Editing a minibinder against a galactosamine-specific PTS IIA component

The target was the galactosamine-specific IIA component of a Bacillota phosphotransferase system (PTS): MAINIILASHGLFAQEALKSAEMIIGLPQKNIAVLSVTKGKTYEESLDEIQTKLKALNEKNAETLVLVDIFGGTPANVSTYLTLTNENVLVYSGLNMPVLLELCLSNPENLAEAKKIIERAYPQALVNITEKAKEGEKQNGNQMDSY

The starting design was a helical minibinder of 94 residues: SDWPERLNARILVAQITELYMEIKAEEEAGEVDEKKKAERKKQIKEHEKELKRLEKKLGVDPDETKEYKAILKDKNASPEEKSEAGLKIRKIIA

Co-folded model of the target and the binder:
Amino acid sequence: MAINIILASHGLFAQEALKSAEMIIGLPQKNIAVLSVTKGKTYEESLDEIQTKLKALNEKNAETLVLVDIFGGTPANVSTYLTLTNENVLVYSGLNMPVLLELCLSNPENLAEAKKIIERAYPQALVNITEKAKEGEKQNGNQMDSY
Amino acid sequence: SDWPERLNARILVAQITELYMEIKAEEEAGEVDEKKKAERKKQIKEHEKELKRLEKKLGVDPDETKEYKAILKDKNASPEEKSEAGLKIRKIIA
């Protein structure tokens, strides 16, 4: 059974990231909840919301990964409270599409597996597309020249 | 590294899996729209072409994925069986 995931962000970033992931891969993500910290929402309101979402998700699986947008700010701060008060909560900042897609496609069943996936994926998600495209042209030209 | 290409290949497998599941689900519901079915099959073929290119580049052995790809295409396989087959293909590519 896959772990739970909470995506938390300033504004609607996490919500739109989830929508984009579902559009790209086509598969509904039933184990993912979103906290949107919109303008005017307090720490206490955000904490109440994320605790409610965690409780609902924990009905199926006790282990929850939280991805927040940035380190610092309300999304990270309420998630910090969660990880310090719940042994089965793991929190990373730096929510991005490649890592979100990787988690959706891999369906990790425990936090140890999720941790390995995330830490392997992050450094590999950044690609200099300009350089990669130019190397492809150089290799294709060399192949043609070898005839 | 080849991780971006492996991620892209697994995205394509998920998209193909979902298209086959949608076709099967509409057949089970008795709600088949032949135009939409044809459109989904066209998308599958386009995705399969790019997946084949990536699998060759990544060195994925066709014999390791063949039986699960057959499940995706099997008209008698349930949406759940197709979903599990798709997951197995993604794990092989990973």
């Amino acid at each position: 059974m896959a772990i739970n995931i909470i995506l938390a962000s300033h504004g609607l970033f996490a919500q739109e990231a989830l929508k984009s992931a579902e559009m790209i891969i086509g598969l509904p993500q039933k184990n993912i909840a979103v906290l949107s910290v919109t303008k005017g929402k307090t720490y206490e309101e955000s904490l109440d919301e994320i605790q409610t979402k965690l409780k609902a998700l924990n009905e199926k699986n006790a282990e929850t990964l939280v991805l927040v947008d940035i380190f610092g700010g309300t999304p990270a701060n309420v998630s910090t409270y969660l990880t310090l008060t719940n042994e089965n909560v793991l929190v990373y900042s730096g929510l991005n599409m490649p890592v979100l897609l990787e988690l959706c496609l891999s369906n990790p069943e425990n936090l140890a597996e999720a941790k390995k996936i995330i830490e392997r994926a992050y450094p590999q998600a950044l690609v200099n597309i300009t350089e990669k495209a130019k190397e492809g042209e150089k290799q294709n030209g060399n192949q043609m020249d070898s005839y | 590294s080849d991780w971006p290409e492996r991620l892209n290949a697994r995205i394509l497998v998920a998209q193909i899996t979902e298209l086959y599941m949608e076709i099967k689900a509409e057949e089970e519901a008795g709600e088949v729209d032949e135009k939409k079915k044809a459109e989904r099959k066209k998308q599958i073929k386009e995705h399969e072409k790019e997946l084949k290119r990536l699998e060759k580049k990544l060195g994925v052995d066709p014999d390791e994925t063949k039986e699960y790809k057959a499940i995706l295409k099997d008209k008698n396989a349930s949406p759940e069986e197709k979903s599990e087959a798709g997951l197995k293909i993604r794990k092989i590519i990973a």

The site on the target had three main parts. One was a helical surface where the acidic E102 sat among the nonpolar P98, L101 and L105. Another ran from A121 through Q124, A125 and V127 to the basic K132. The third was a hydrophobic patch where a helix ended at I24 and I25 and gave way to a loop at G26 and L27. The binder laid its first helix across all three, with its fourth helix reaching in at the target's L105.

Structures and outcomes alike were computed, with each ranking set by a predicted interface and not by an experiment. At each step, a script edited the best design so far, and the variant was compared with that design.

The first step made two edits in the binder's first helix, L7Y and R10F, and ranked far worse. The binder's L7 had rested against the target's P98 and L101, while R10 had formed a salt bridge with the target's E102. The variant could not be placed reliably, so its contacts were unknown. Two aromatic rings may have crowded the surface and left E102 without a charged partner, but neither edit could be blamed alone.

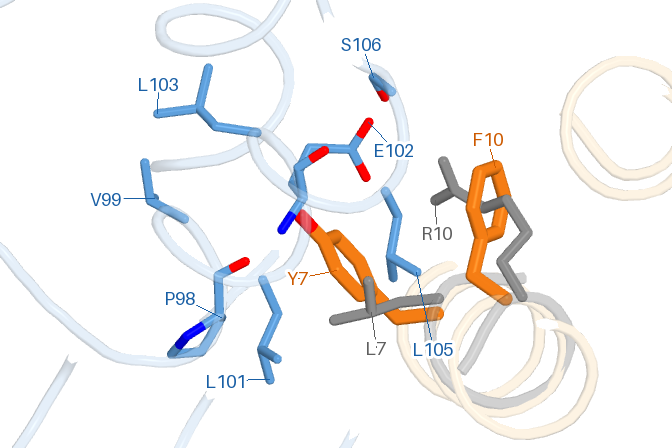
L7Y and R10F laid onto the earlier design's pose, with old side chains in gray, new ones in orange and target residues, including P98, L101, E102 and L105, in blue. Here and below, any dashes link polar atoms that lie close in one sampled model; the text goes by what most predictions agree on, which may be fewer bonds.

Step two paired W3E with L7N, and the result ranked worse. W3, near the start of the binder's first helix, had spread its large ring over the target's P98, E102, A121, Q124 and A125. Again the prediction settled on no dependable arrangement. Glutamate offers much less nonpolar surface and could have been repelled by E102, though shortening the reach of position 7 or making it polar may also have mattered.

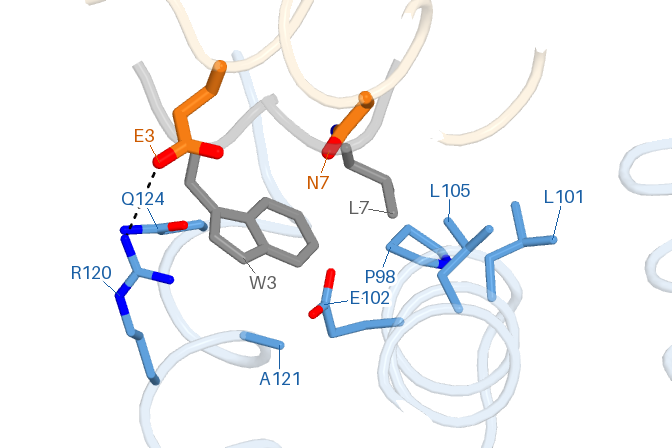
W3E and L7N beside the target's P98, L101, E102, A121 and Q124.

With L7F and E18Y, step three ranked about the same as the starting design. The binder's F7 kept the leucine's contacts with the target's P98 and L101 and added E102 and L105. Farther along the helix, Y18 touched the target's I25 as well as G26 and L27, where the glutamate had lain. Meanwhile the binder's W3 lost the target's P98 and E102, and the binder's A14 lost I25. Gains and losses may have cancelled, and the edits were not kept.

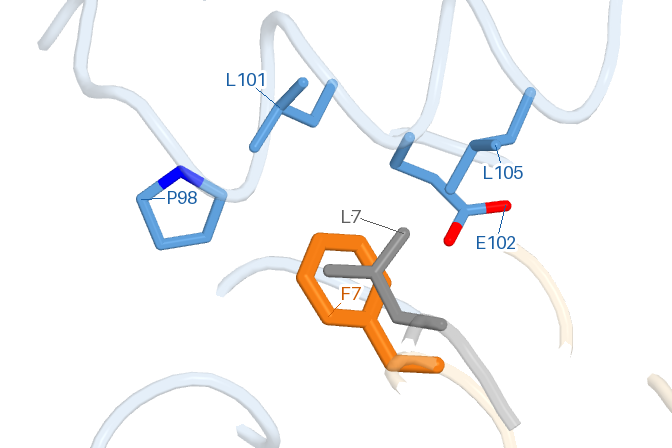
L7F with the target's P98, L101, E102 and L105.

Step four, Q15R, also left the ranking essentially unchanged. In the binder's first helix, Q15 had lain against the target's I24 and I25 and hydrogen bonded to the backbone of I24. Arginine bonded to the backbones of both M23 and I24 on the target and leaned on I25 and Y147, while the binder's L7 lost touch with the target's P98. The added hydrogen bonding brought no net benefit in this design, and the starting sequence stayed.

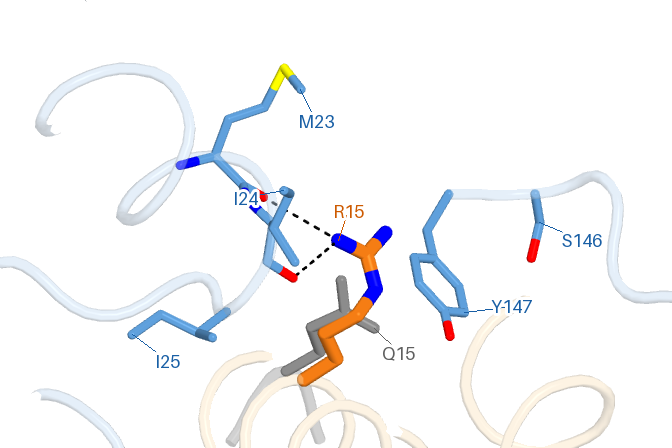
Q15R among the target's M23, I24, I25, S146 and Y147.

Step five changed the binder's fourth helix with R90W and ranked far worse. R90 had both nestled against the target's L105 and donated a hydrogen bond to its backbone. The variant had no trustworthy placement on the target. A plausible reading is that a rigid, bulky ring could not copy arginine, whose flexible stem lies along a nonpolar surface while its tip reaches a backbone oxygen.

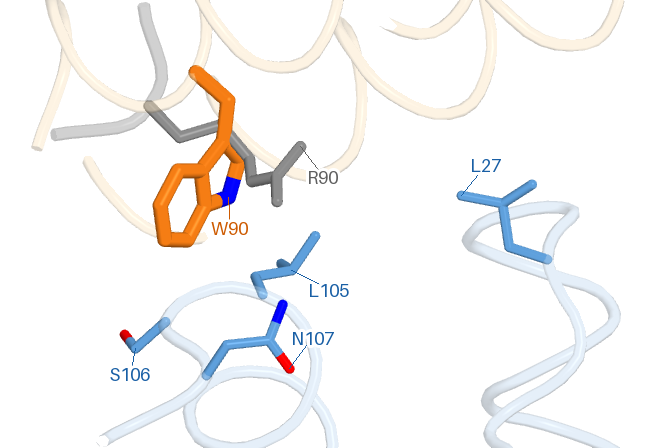
R90W near the target's L27, L105, S106 and N107.

In step six, K75P put a proline into a binder loop and made no real difference to the ranking. Neither residue had a consistent contact with the target, which fits that result. The binder's A14 did lose its contact with the target's I25, apparently at little cost. The edit was dropped.

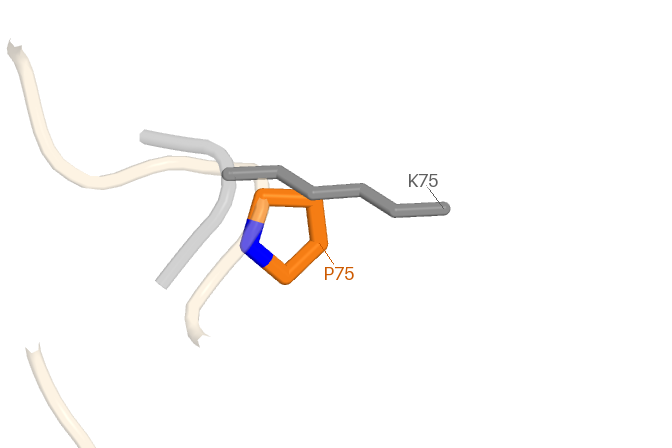
K75P, with no target residue close enough to be drawn.

W3F and A14I came together in step seven, and the variant ranked worse. The first edit shrank the ring that had spanned the target's surface from P98 to A125, and the second enlarged a small binder side chain beside the target's I25. The predicted complex was too uncertain to show new contacts. Lost coverage at position 3, crowding at position 14, or both could have been responsible.

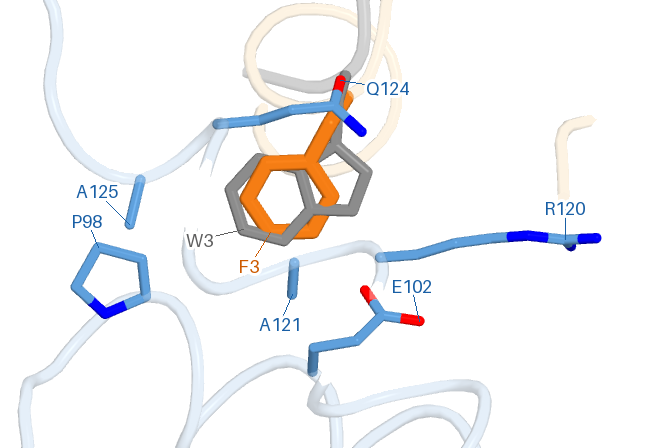
W3F with the target's P98, E102, R120, A121, Q124 and A125.

Step eight made the single edit R10K and ranked better. Lysine preserved the salt bridge to the target's E102, and elsewhere the binder's K91 gained a hydrogen bond to the backbone of the target's S106. The slimmer side chain may have let the binder settle more comfortably while still pairing with the acid. This variant became the best design so far, and K10 was carried forward.

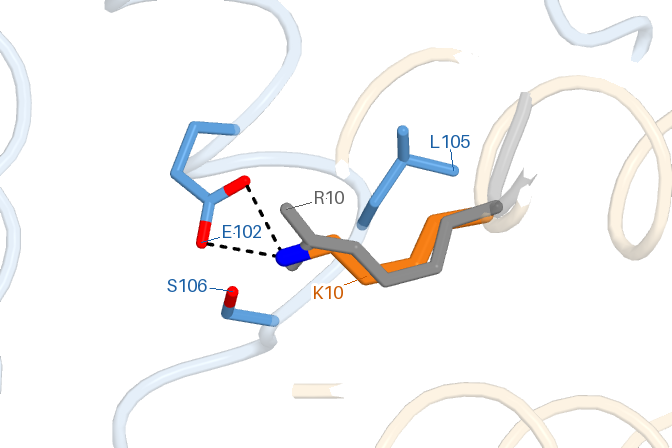
R10K beside the target's E102, L105 and S106.

The ranking held level in step nine, which tried V60I in a binder loop. Neither valine nor the slightly larger isoleucine stayed in contact with the target, so the extra carbon had no evident job at the interface. Valine remained.

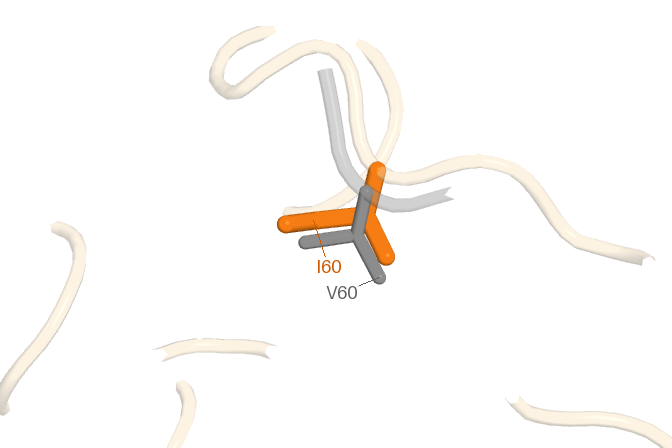
V60I, with no target residue near enough to appear.

Step ten introduced L7Q, and the design ranked better. The binder's leucine had been lying against the target's P98, L101 and, by this point, E102. Glutamine instead hydrogen bonded to the backbone of P98 and to E102, although the bond from the binder's K91 to the target's S106 disappeared. This spot looked hydrophobic but held polar atoms too, and satisfying them seemed to be worth more than the extra packing seen with phenylalanine. The earlier asparagine was shorter and had come with W3E, so it did not contradict this. Q7 joined K10 in the best design so far.

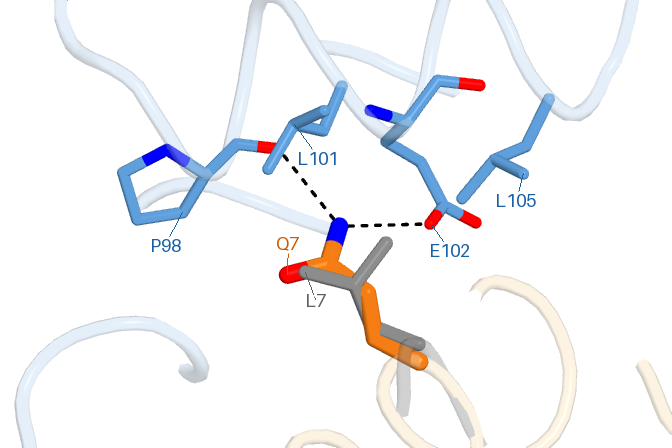
L7Q with the target's P98, L101, E102 and L105.

W3I, in step eleven, ranked far worse. Where the binder's tryptophan had covered the target's P98, E102, A121, Q124 and A125, isoleucine reached only Q124. Because this edit came alone, it showed what the earlier paired edits could only suggest. Being hydrophobic was not enough at position 3, and the breadth of the tryptophan ring was probably what counted.

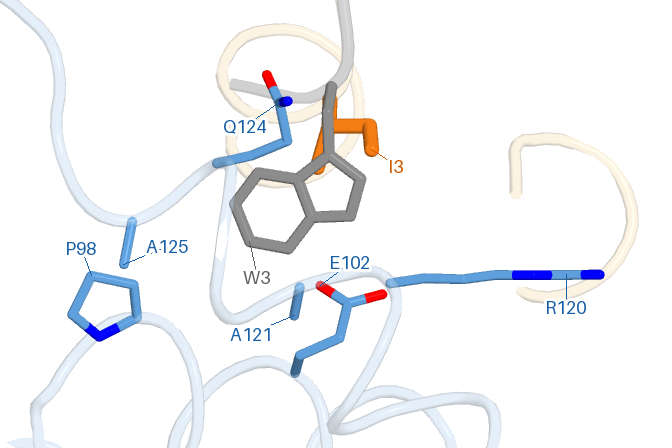
W3I beside the target's P98, E102, R120, A121, Q124 and A125.

Step twelve tried A14P, which ranked worse. The binder's alanine had only grazed the target's I25 and L105, and proline made fuller contact with both. However, the binder's K10 came away from L105 and its E18 from the target's L27. Proline cannot donate the backbone hydrogen bond a helix needs, so it may have distorted the first helix enough to outweigh the local gain.

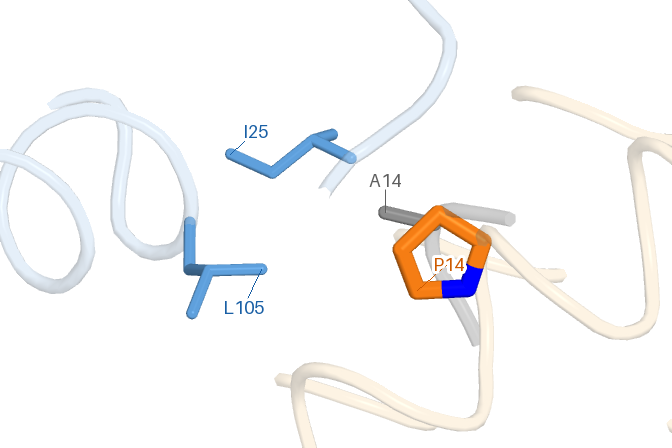
A14P with the target's I25 and L105.

Step thirteen combined Q7L with L87K and ranked worse. Restoring leucine traded the hydrogen bonds to the target's P98 and E102 for simple packing against P98, L101 and E102. In the binder's fourth helix, L87 had brushed the target's L105, S106 and N107, whereas lysine brushed only N107. Step ten had already favored glutamine over leucine, so the reversal likely explained at least part of the drop. The effect of L87K remained unclear.

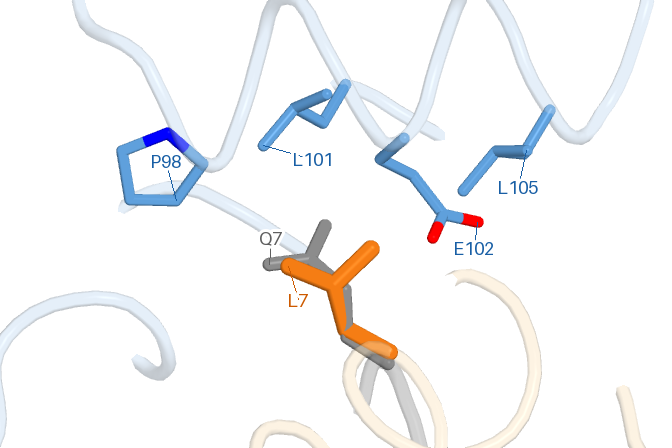
Q7L among the target's P98, L101, E102 and L105.

E5D and K10R, both preserving charge, made up step fourteen, which ranked far worse. The binder's E5 had formed a salt bridge with the target's K132, which the shorter aspartate hardly reached. Arginine at position 10 kept the bridge to the target's E102 but lacked the contact lysine now had with L105. The binder's W3 also lost the target's P98, and R90 stopped resting against L105. Step eight had favored lysine, but the blame here could not be divided. Side chain length and shape appeared to matter even with the charges unchanged.

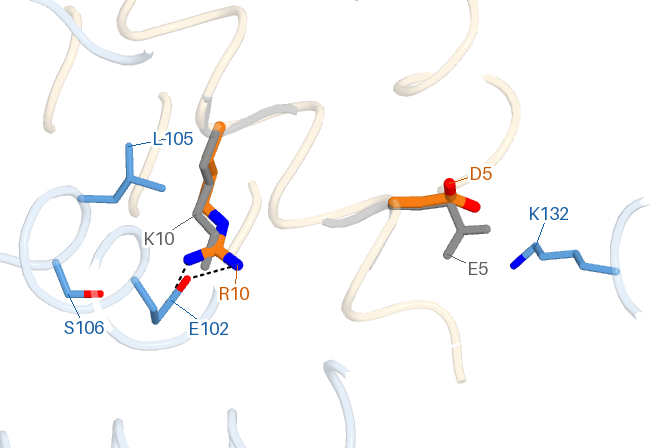
K10R and E5D with the target's E102, L105, S106 and K132.

Step fifteen combined Q15R with E18G and ranked better. The binder's Q15 had by now been holding the target only through a hydrogen bond to the backbone of I24. R15 bonded to the backbones of the target's M23 and I24, lay against I24 and I25, and made a backbone-to-backbone hydrogen bond with I25. The binder's E18 had rested on the target's G26 and L27, which glycine only skimmed.

The end of a helix exposes backbone oxygens that suit a positively charged hydrogen bond donor like arginine. Yet Q15R alone had been neutral in step four, so its value may have depended on context. Removing the side chain at position 18 might have allowed a closer approach or helped in its own right, and Q7 and K10 might also have played a part. Both new edits were carried forward.

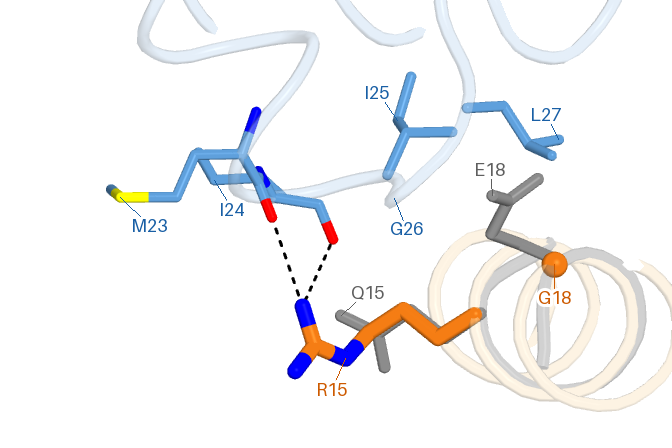
Q15R and E18G beside the target's M23, I24, I25, G26 and L27.

Step sixteen tried V60I on this updated design, and it ranked about the same. As before, this binder loop position made no lasting contact with the target with either side chain, and the edit was not kept.

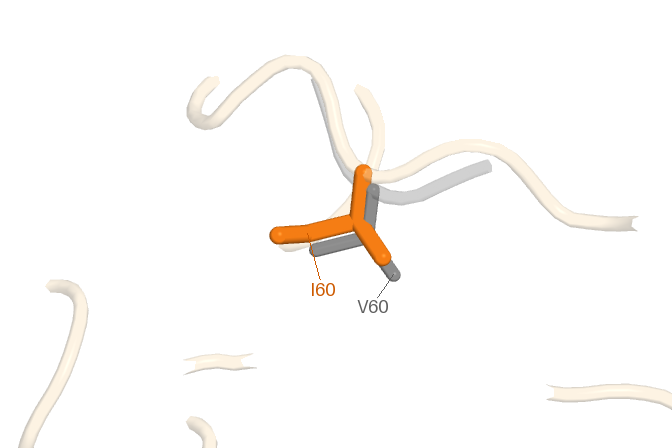
V60I, with no target residue within drawing range.

With P4D, step seventeen ranked worse. Near the start of the binder's first helix, P4 had sat against the target's V127. Aspartate formed a salt bridge with the target's K132 instead, but the binder's E5 lost its own bridge to that lysine. The binder's W3 also lost the target's A125, and R15 lost its bond to the target's M23, while the binder's A14 gained a contact with the target's L27. The new bridge seemed merely to replace an existing one while disturbing the fit along the helix.

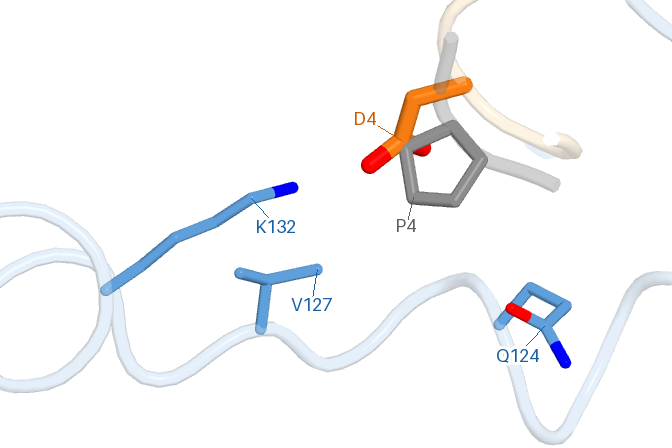
P4D near the target's Q124, V127 and K132.

Step eighteen made the edit R15A and ranked far worse. Alanine kept only a faint touch on the target's I24 and I25, and the hydrogen bonds to the backbone from M23 to I25 were gone. Whatever G18 contributed, the design that contained it depended heavily on the binder's R15.

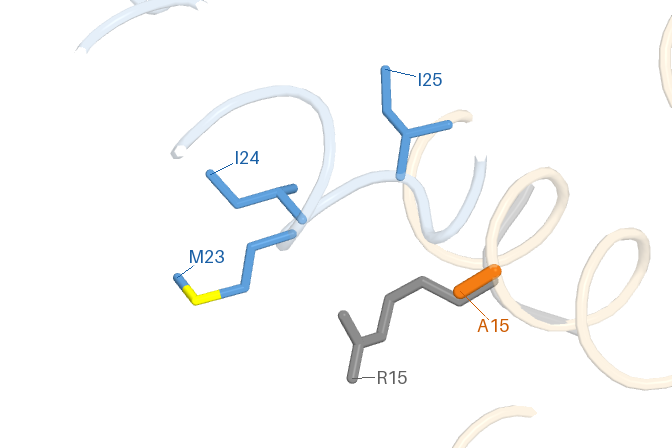
R15A with the target's M23, I24 and I25.

The best design overall was the one from step fifteen, carrying L7Q, R10K, Q15R and E18G. It ranked far better than the start, and its interface was predicted with confidence. Its sequence was: SDWPERQNAKILVARITGLYMEIKAEEEAGEVDEKKKAERKKQIKEHEKELKRLEKKLGVDPDETKEYKAILKDKNASPEEKSEAGLKIRKIIA

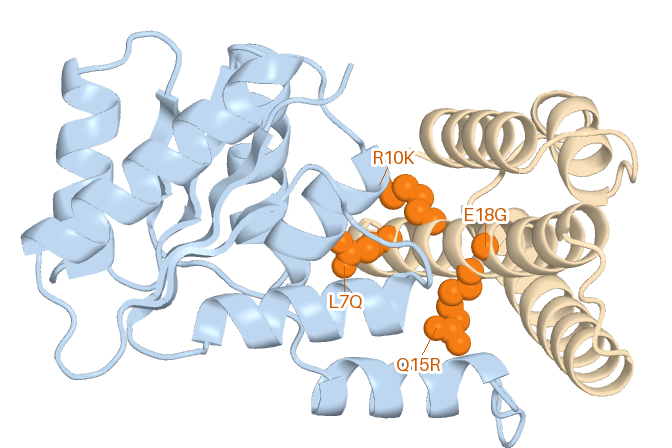
The whole final complex, with the target in pale blue, the binder in pale orange and the side chains that differ from the start as orange spheres.

Against this target, the predictions favored a binder whose first helix carried most of the interface. They preferred a broad tryptophan at position 3 to cover the target's P98, E102, A121, Q124 and A125. Around the target's E102, they preferred glutamine at position 7 for hydrogen bonding and lysine over arginine at position 10 for the salt bridge. At position 15 they favored arginine to hold the target's backbone from M23 to I25, in a design with glycine at 18. In support, the binder kept P4 on the target's V127, a glutamate at 5 long enough to reach the target's K132, and R90 from the fourth helix on the target's L105.

The predictions disfavored shrinking the binder's W3 or R15, putting proline at 14, replacing R90 with a bulky ring, or adding an acid at 4 to compete with E5. Aromatic rings at 7 and 10 together also fared poorly, and the loop edits at 60 and 75 offered nothing. Overall, the predictions favored keeping the large nonpolar anchor and giving the target's charges and exposed backbone polar partners of suitable length.